# Reshaping a nanobody interface with UPF0102 protein AAur_2443

The nanobody covers a patch of UPF0102 protein AAur_2443 where β-strands lie beside the end of a helix and the loop that follows it. This surface mixes charged, polar and hydrophobic side chains. All structures here are modelled, and every effect on binding is a prediction rather than a measurement.

Target sequence: MVVMRAKDLLGRSGEALAADFLENQGMRIVDRNWRCPDGEIDIVAIDGDTLVVAEVKTRKSLDYGHPFEAVDAAKLARLHRLSSSWCRQHQLNAPRRRIDVVSVIDNGVVEPQLEHLRGVC

Starting nanobody: DVQLVESGGGVVQPGGSLRLSCVASGYTVSSAIDGWYRQAPGKEREKVAHITQNGKAYYADSAKGRFTISRDESKNTVYLQMNSLRPEDTAAYYCRALIAATLSLYWGQGTLVTVSS

Backbone model:
């Protein structure tokens, strides 16, 4: 788990925090908030030779939620289809693909916390 | 040795037009996914448009109907024609190349567009 400093996090969305986190891990952000008729992708990134679709989950507390329960099998299947749609729209052949989840816990009072699960599928 | 150099920015009144140019070197523009991005002060960088290797163009909702991305292979240049400009289009504009064969990203230094009366 990686925690960003509070001053860097003030006034920023969970998605912006997640994008910054992924860049700090050495990934290159290709798209954010990409939409097509079938849905949307929060973050598209490149990690070496791997195209990464990252789902961002923002919560105020861990009290009621398992960090990664919000990305079920149906959502993962949709993200796989959206990844293929993104590749078609960019005319990009990316044989190595991965889905990541970034959980941002932010109650607005203390520093937000980020959890990153690489390669959920 | 990929380099991207933007030009064409400036100050323009609302309703005006500008044409941005991005001169590329180190790759052929038709072999990449080329795009234009912008970043307004205090905002996150956002996509404006991209054009694929076969010349198909895609636009963000904010740009549709007003902006046109194109390329000129003979000059190895990517363009963004911006019409009907609004104050909210004020930003630094960056061109970007995504080299499909290597999954490599390259950015230009940016050109400033200011839309104000």
């Amino acid at each position: 788990m990686v925690v960003m400093r509070a001053k860097d996090l003030l006034g920023r969305s969970g998605e912006a925090l997640a994008a910054d986190f992924l860049e700090n891990q050495g990934m290159r952000i290709v798209d954010r908030n990409w939409r097509c008729p079938d849905g949307e992708i929060d973050i598209v990134a490149i990690d070496g030779d791997t195209l990464v679709v990252a789902e961002v989950k923002t919560r105020k507390s861990l009290d009621y939620g398992h960090p990664f329960e919000a990305v079920d099998a149906a959502k993962l299947a949709r993200l796989h289809r959206l990844s293929s749609s993104w590749c078609r729209q960019h005319q990009l052949n990316a044989p190595r693909r991965r889905i990541d989840v970034v959980s941002v816990i932010d109650n607005g009072v203390v520093e937000p916390q980020l959890e990153h699960l690489r390669g959920v599928c | 040795d990929v380099q991207l150099v933007e030009s064409g920015g400036g100050v323009v009144q609302p309703g005006g037009s500008l044409r941005l140019s991005c001169v590329a070197s180190g790759y052929t523009v038709s072999s990449a996914i080329d795009g234009w991005y912008r970043q307004a002060p205090g905002k996150e960088r956002e996509k404006v448009a991209h054009i694929t290797q076969n010349g198909k163009a895609y636009y963000a909702d904010s740009a549709k109907g007003r902006f046109t991305i194109s390329r000129d292979e003979s000059k190895n240049t990517v363009y963004l024609q911006m019409n009907s400009l609004r104050p909210e289009d004020t930003a630094a504009y960056y061109c970007r190349a995504l080299i499909a064969a290597t999954l490599s990203l390259y950015w230009g230094q940016g050109t400033l567009v200011t839309v104000s009366s």

Residues are numbered sequentially along each chain, not by an antibody scheme. Every swap is made in the binder, on the running best, which at first is the starting nanobody.

## 1. Thr52→Ala

Thr52→Ala likely gives a poorer binder than the running best. In CDR2, threonine rests against the target's His90 and Gln91 and hydrogen-bonds to the latter. Alanine keeps only the Gln91 packing, and the binder's neighbouring His50 and Gln53 also lose contacts.

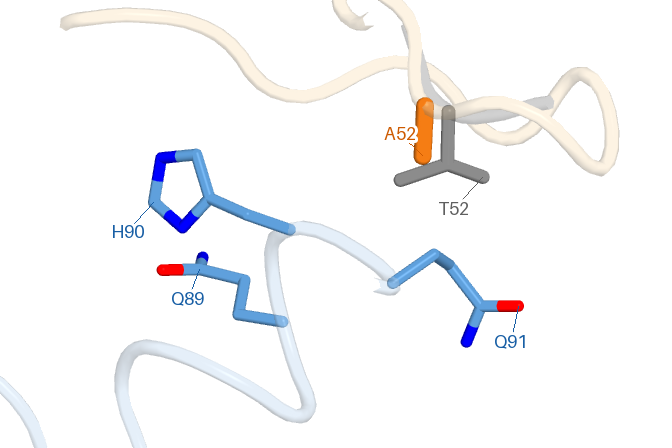
Thr52→Ala beside target Gln89, His90 and Gln91, with the old side chain gray, the new one orange and target residues blue. Throughout, dashed lines are the polar contacts of just the one model drawn; the text follows the consensus of the predictions, so the two can differ.

## 2. Leu103→Arg

Leu103→Arg brings a large loss of predicted affinity. This CDR3 leucine nestles against target Ile46, Asp49 and Leu92, while its backbone hydrogen-bonds to target Arg28. The variant has no reliable pose, perhaps because a long, charged side chain suits this partly greasy site badly.

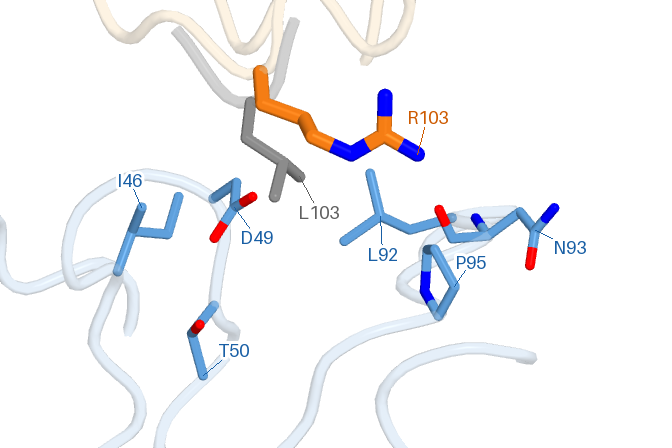
Leu103→Arg, laid onto the earlier pose, near target Ile46, Asp49 and Leu92.

## 3. His50→Ser

His50→Ser is predicted to make the nanobody bind worse. The CDR2 histidine lies against target Gln89 and His90 and hydrogen-bonds to the Gln89 backbone. Serine, probably too short to reach, makes no lasting contact.

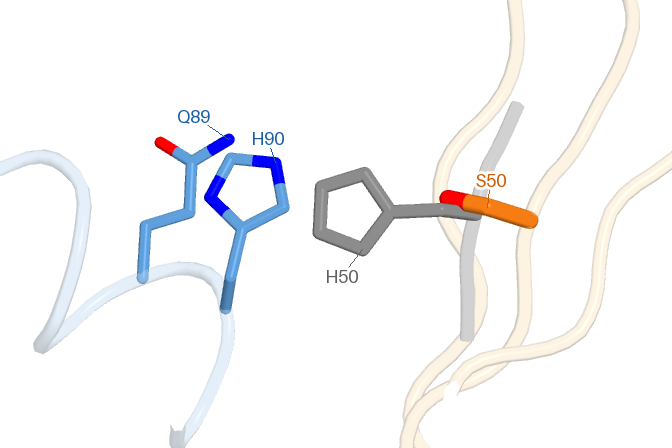
His50→Ser beside target Gln89 and His90.

## 4. Ile33→His

With Ile33→His, binding would probably be severely compromised. Isoleucine in CDR1 leans on target His90. A polar ring may fit that space poorly, though the model cannot place the variant with any certainty.

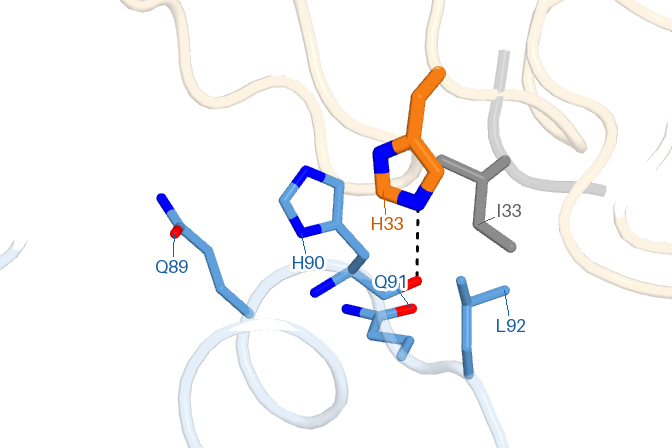
Ile33→His near target His90, Gln91 and Leu92.

## 5. Leu103→Thr + Ser104→Lys

For Leu103→Thr + Ser104→Lys, computed binding worsens sharply. Threonine shortens a CDR3 packing side chain, while lysine puts positive charge where serine grazes target Arg28. Either could hurt, and no dependable pose emerges to distinguish them.

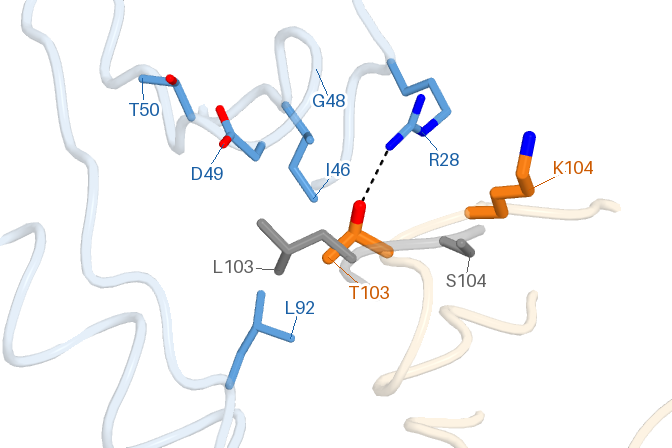
Leu103→Thr + Ser104→Lys near target Arg28, Ile46 and Leu92.

## 6. Leu105→His

Leu105→His likely gives a far poorer binder. This CDR3 leucine only brushes target Arg28, Ile29 and Val30, yet the variant finds no convincing pose. Such light contacts do not explain so large an effect.

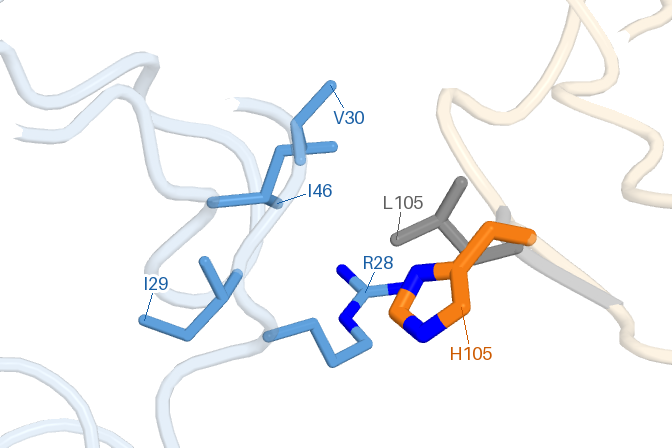
Leu105→His, laid onto the earlier pose, near target Arg28, Ile29 and Val30.

## 7. Thr52→Tyr + Ser104→Trp

Thr52→Tyr + Ser104→Trp causes a steep drop in predicted affinity. Large aromatics replace small side chains beside target Gln91 and Arg28, respectively. Crowding is plausible, but the binding geometry is uncertain and neither swap is tested alone.

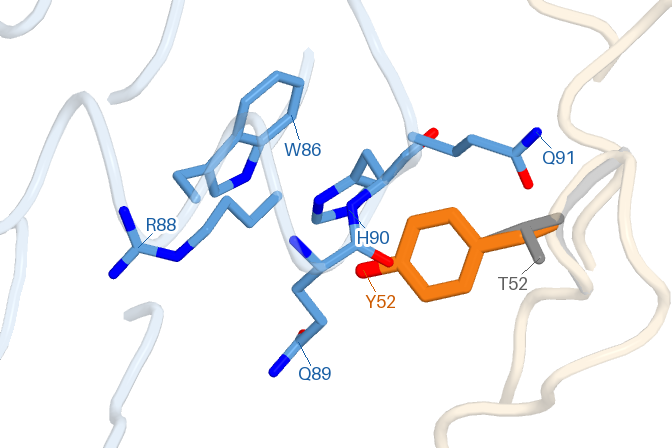
Thr52→Tyr, laid onto the earlier pose, near target Gln89, His90 and Gln91.

## 8. Leu103→Gln

Leu103→Gln is expected to make the nanobody bind much worse. Again, no trustworthy pose forms. Glutamine is uncharged and near leucine's size, which suggests that the site between target Ile46 and Leu92 disfavours polarity as well as charge.

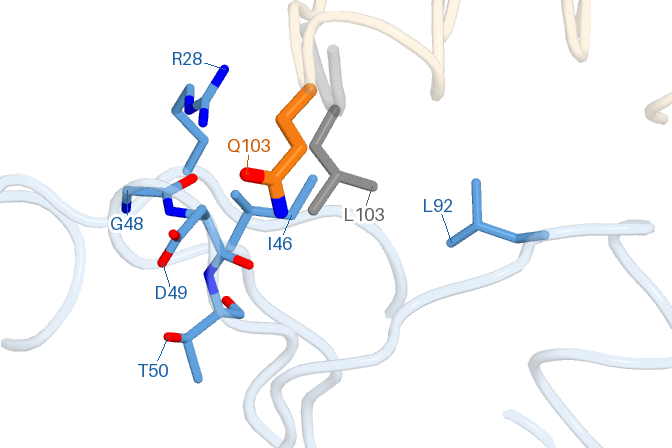
Leu103→Gln, laid onto the earlier pose, near target Ile46, Asp49 and Leu92.

## 9. Tyr58→Asp + Ser104→Gln

With Tyr58→Asp + Ser104→Gln, binding would probably improve, and both swaps enter the running best. In CDR2, aspartate largely gives up tyrosine's packing against target Gln89, while glutamine, like serine, only skims target Arg28. The binder's Ile33 now reaches target Leu92, but its Lys47 and His50 lose contacts. These changes do not clearly explain the gain, and neither swap can take sole credit.

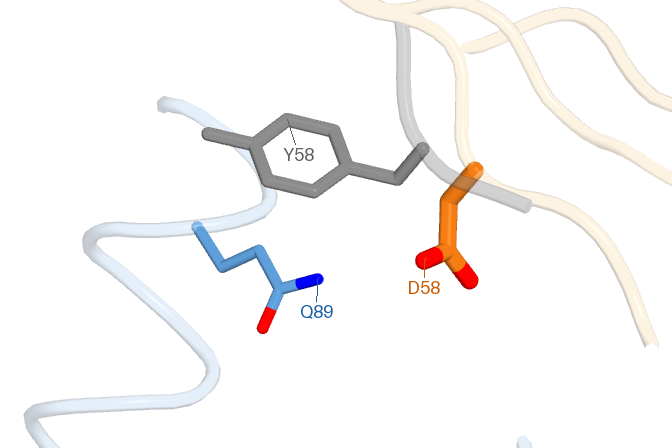
Tyr58→Asp beside target Gln89.

## 10. Ile33→Tyr

For Ile33→Tyr, modelled binding worsens greatly. Isoleucine sits against target Leu92, whereas the tyrosine variant has no well-defined placement. As with histidine, a ring may be the wrong shape here.

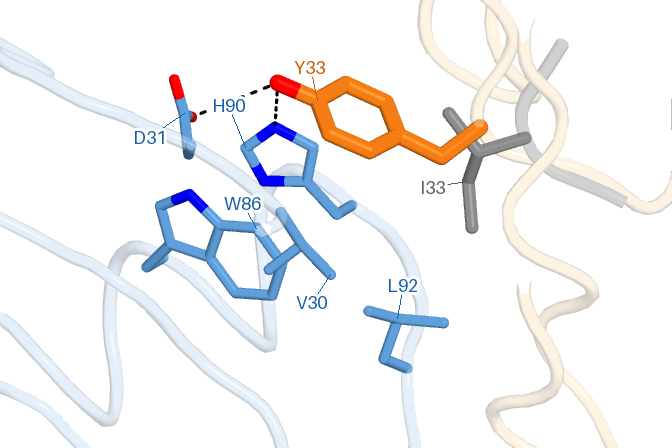
Ile33→Tyr near target Trp86, His90 and Leu92.

## 11. Ile33→Thr

Ile33→Thr likely gives a poorer binder. Threonine trades contact with target Leu92 for packing against target His90 and a hydrogen bond to its backbone. Elsewhere, binder Lys47 loses its salt bridge to target Asp31. Threonine branches like isoleucine, which may explain why it costs less than the rings.

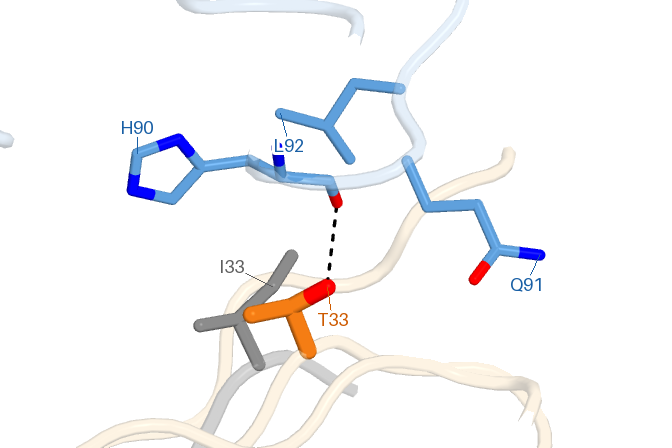
Ile33→Thr beside target His90, Gln91 and Leu92.

## 12. Ala100→Leu

Ala100→Leu brings a large predicted loss of affinity. This CDR3 alanine hardly reaches target Leu92, and enlarging it leaves the pose unresolved. There may be no room for added bulk, even beside a hydrophobic partner.

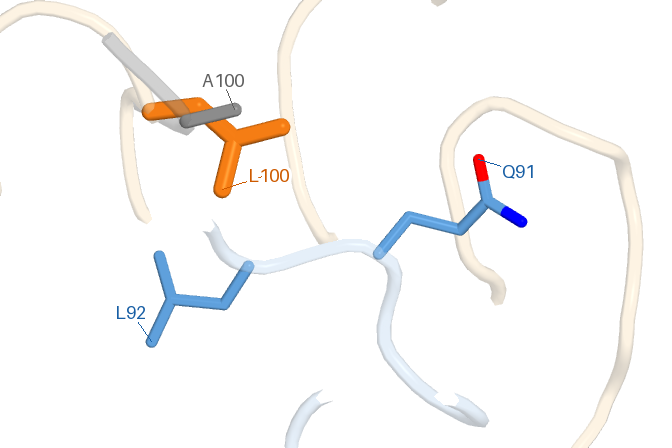
Ala100→Leu near target Gln91 and Leu92.

## 13. Ile33→Pro + Leu103→Phe

Ile33→Pro + Leu103→Phe is predicted to make the nanobody bind far worse. Both original side chains touch target Leu92, and the variant lacks a credible pose. Both replacements are nonpolar, so shape or backbone geometry probably matters at one position at least.

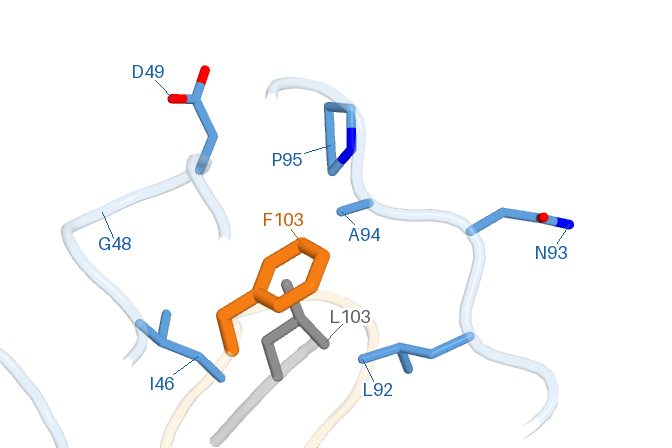
Leu103→Phe near target Ile46, Asp49 and Leu92.

## 14. Gln53→Leu

With Gln53→Leu, binding would probably suffer badly. The CDR2 glutamine hydrogen-bonds to the backbone of target Gln91, whereas leucine bonds to that residue only through its own backbone. Binder Leu98 gains contact with target Leu92. These modest shifts leave the size of the loss unexplained.

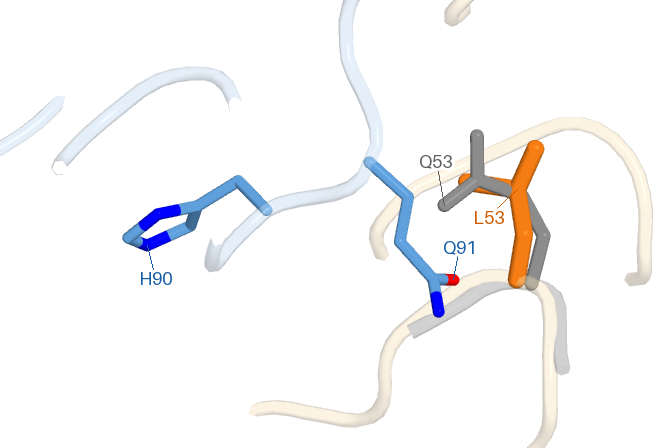
Gln53→Leu beside target His90 and Gln91.

## 15. Thr52→Ala

For Thr52→Ala, predicted binding improves this time, and the swap joins the running best. Alanine gives up threonine's contacts with target Gln91 and settles against target His90. Binder His50 gains packing with target Asp31, and binder Lys56 with target Gln89, although binder Asp58 approaches the like-charged Asp31.

The same swap is unfavourable in variant 1, before Asp58 and Gln104 are present. In their company, a smaller side chain may let CDR2 seat differently.

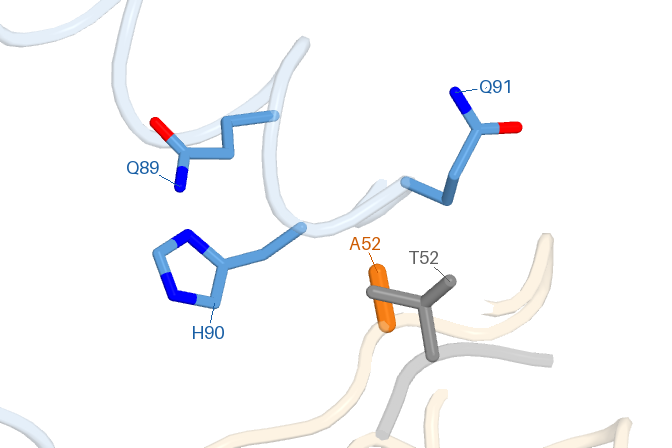
Thr52→Ala beside target Gln89, His90 and Gln91.

## 16. Gln53→Pro

Gln53→Pro likely gives a better binder and is carried forward. Proline keeps the packing against target Gln91 but loses the hydrogen bond to its backbone, so that bond appears dispensable here. Proline may steady the CDR2 turn in a way that leucine cannot, though the leucine variant also lacks Ala52.

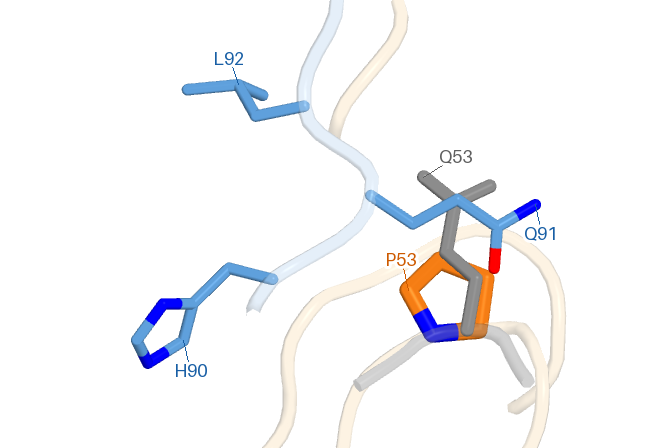
Gln53→Pro beside target His90, Gln91 and Leu92.

## 17. Asp58→Tyr + Leu105→Phe

Asp58→Tyr + Leu105→Phe produces a large loss of computed affinity. Tyrosine removes the like-charge pairing with target Asp31 and hydrogen-bonds to target Gln89 instead of Trp34. Phenylalanine adds contact with target Ile46. However, the binder loses Ile33's packing with target Leu92, Tyr37's hydrogen bond to target Val30 and Glu44's salt bridge to target Arg32. Together, the rings may shift the wider interface.

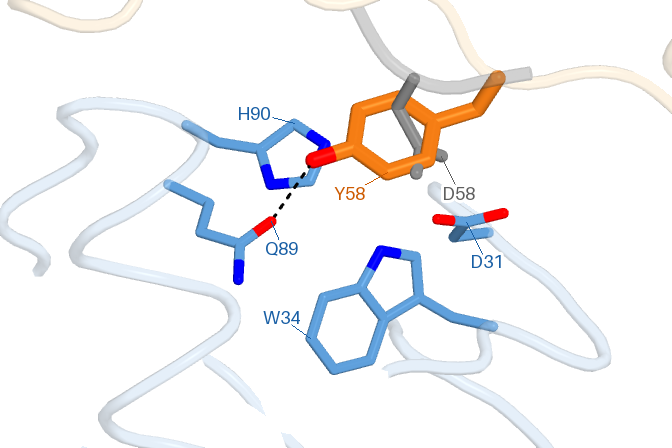
Asp58→Tyr near target Asp31, Trp34, Gln89 and His90.

## 18. Ala57→Gly

Ala57→Gly is expected to make little difference to binding, and the running best keeps alanine. This CDR2 position hydrogen-bonds to target Gln89 through its backbone, which glycine does too.

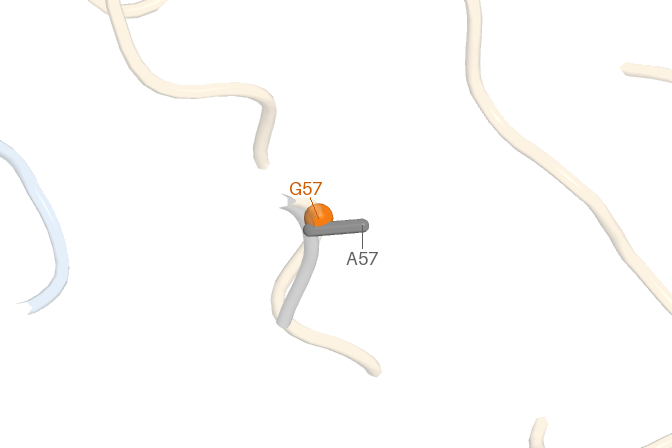
Ala57→Gly, with no target residue close enough to be drawn.

## 19. Arg96→Ile

With Arg96→Ile, binding would probably be much weaker. The CDR3 arginine lies against target Val30 and hydrogen-bonds to its backbone, while the shorter, nonpolar isoleucine holds no stable contact. Binder Leu98 also loses its packing and Leu103 its backbone hydrogen bond, suggesting that arginine helps position the whole loop.

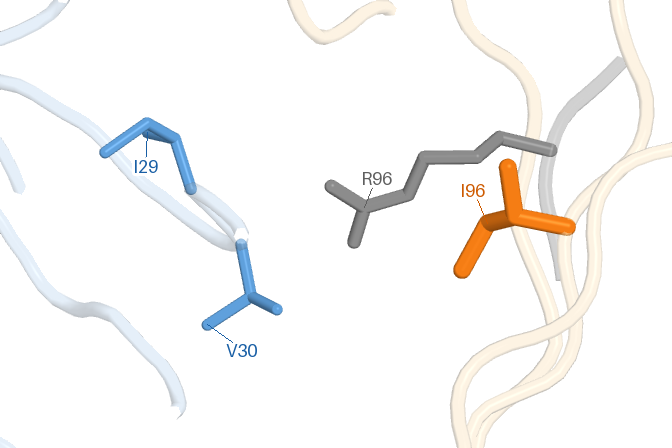
Arg96→Ile beside target Ile29 and Val30.

## What this target wants from a binder

The best design is variant 16, carrying Thr52→Ala + Gln53→Pro + Tyr58→Asp + Ser104→Gln. It is predicted to bind far better than the starting nanobody, with a well-defined modelled interface.

Final nanobody: DVQLVESGGGVVQPGGSLRLSCVASGYTVSSAIDGWYRQAPGKEREKVAHIAPNGKADYADSAKGRFTISRDESKNTVYLQMNSLRPEDTAAYYCRALIAATLQLYWGQGTLVTVSS

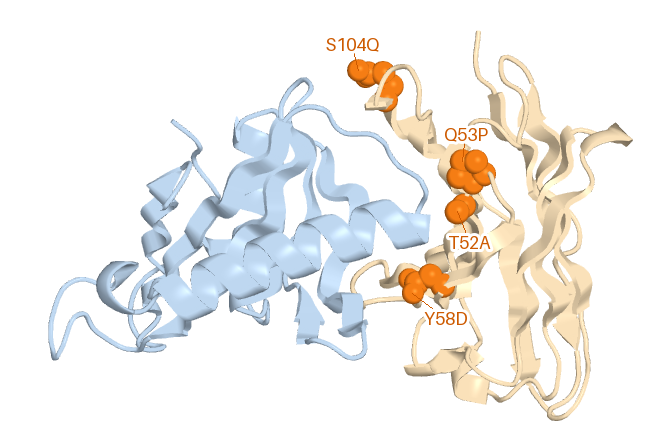
The final complex, with the target pale blue, the binder pale orange and the side chains that differ from the start as orange spheres.

Along the target's strands, the predictions favour keeping CDR3's Arg96, which reaches the backbone of target Val30, and its leucines at 103 and 105, which cover target Ile46, Leu92, Arg28 and Val30. At the helix end, they favour a branched, hydrophobic Ile33 and the His50 ring against target His90.

CDR2 does best with a small Ala52 and a rigid Pro53, but alanine's advantage appears only with the Asp58 and Gln104 pair, whose separate roles are unresolved. Framework residues add modelled salt bridges that no swap tests directly: Glu44 to target Arg12 and Arg32, Lys47 to target Asp31, and Asp61 to target Arg35.

In the binder, the predictions argue against rings at 33, polar replacements at 103 or 105, leucine at 53 or 100, and shorter side chains at 50 or 96. They favour preserving the fit of the whole interface over adding local contacts, and retrying a swap once its surroundings have changed.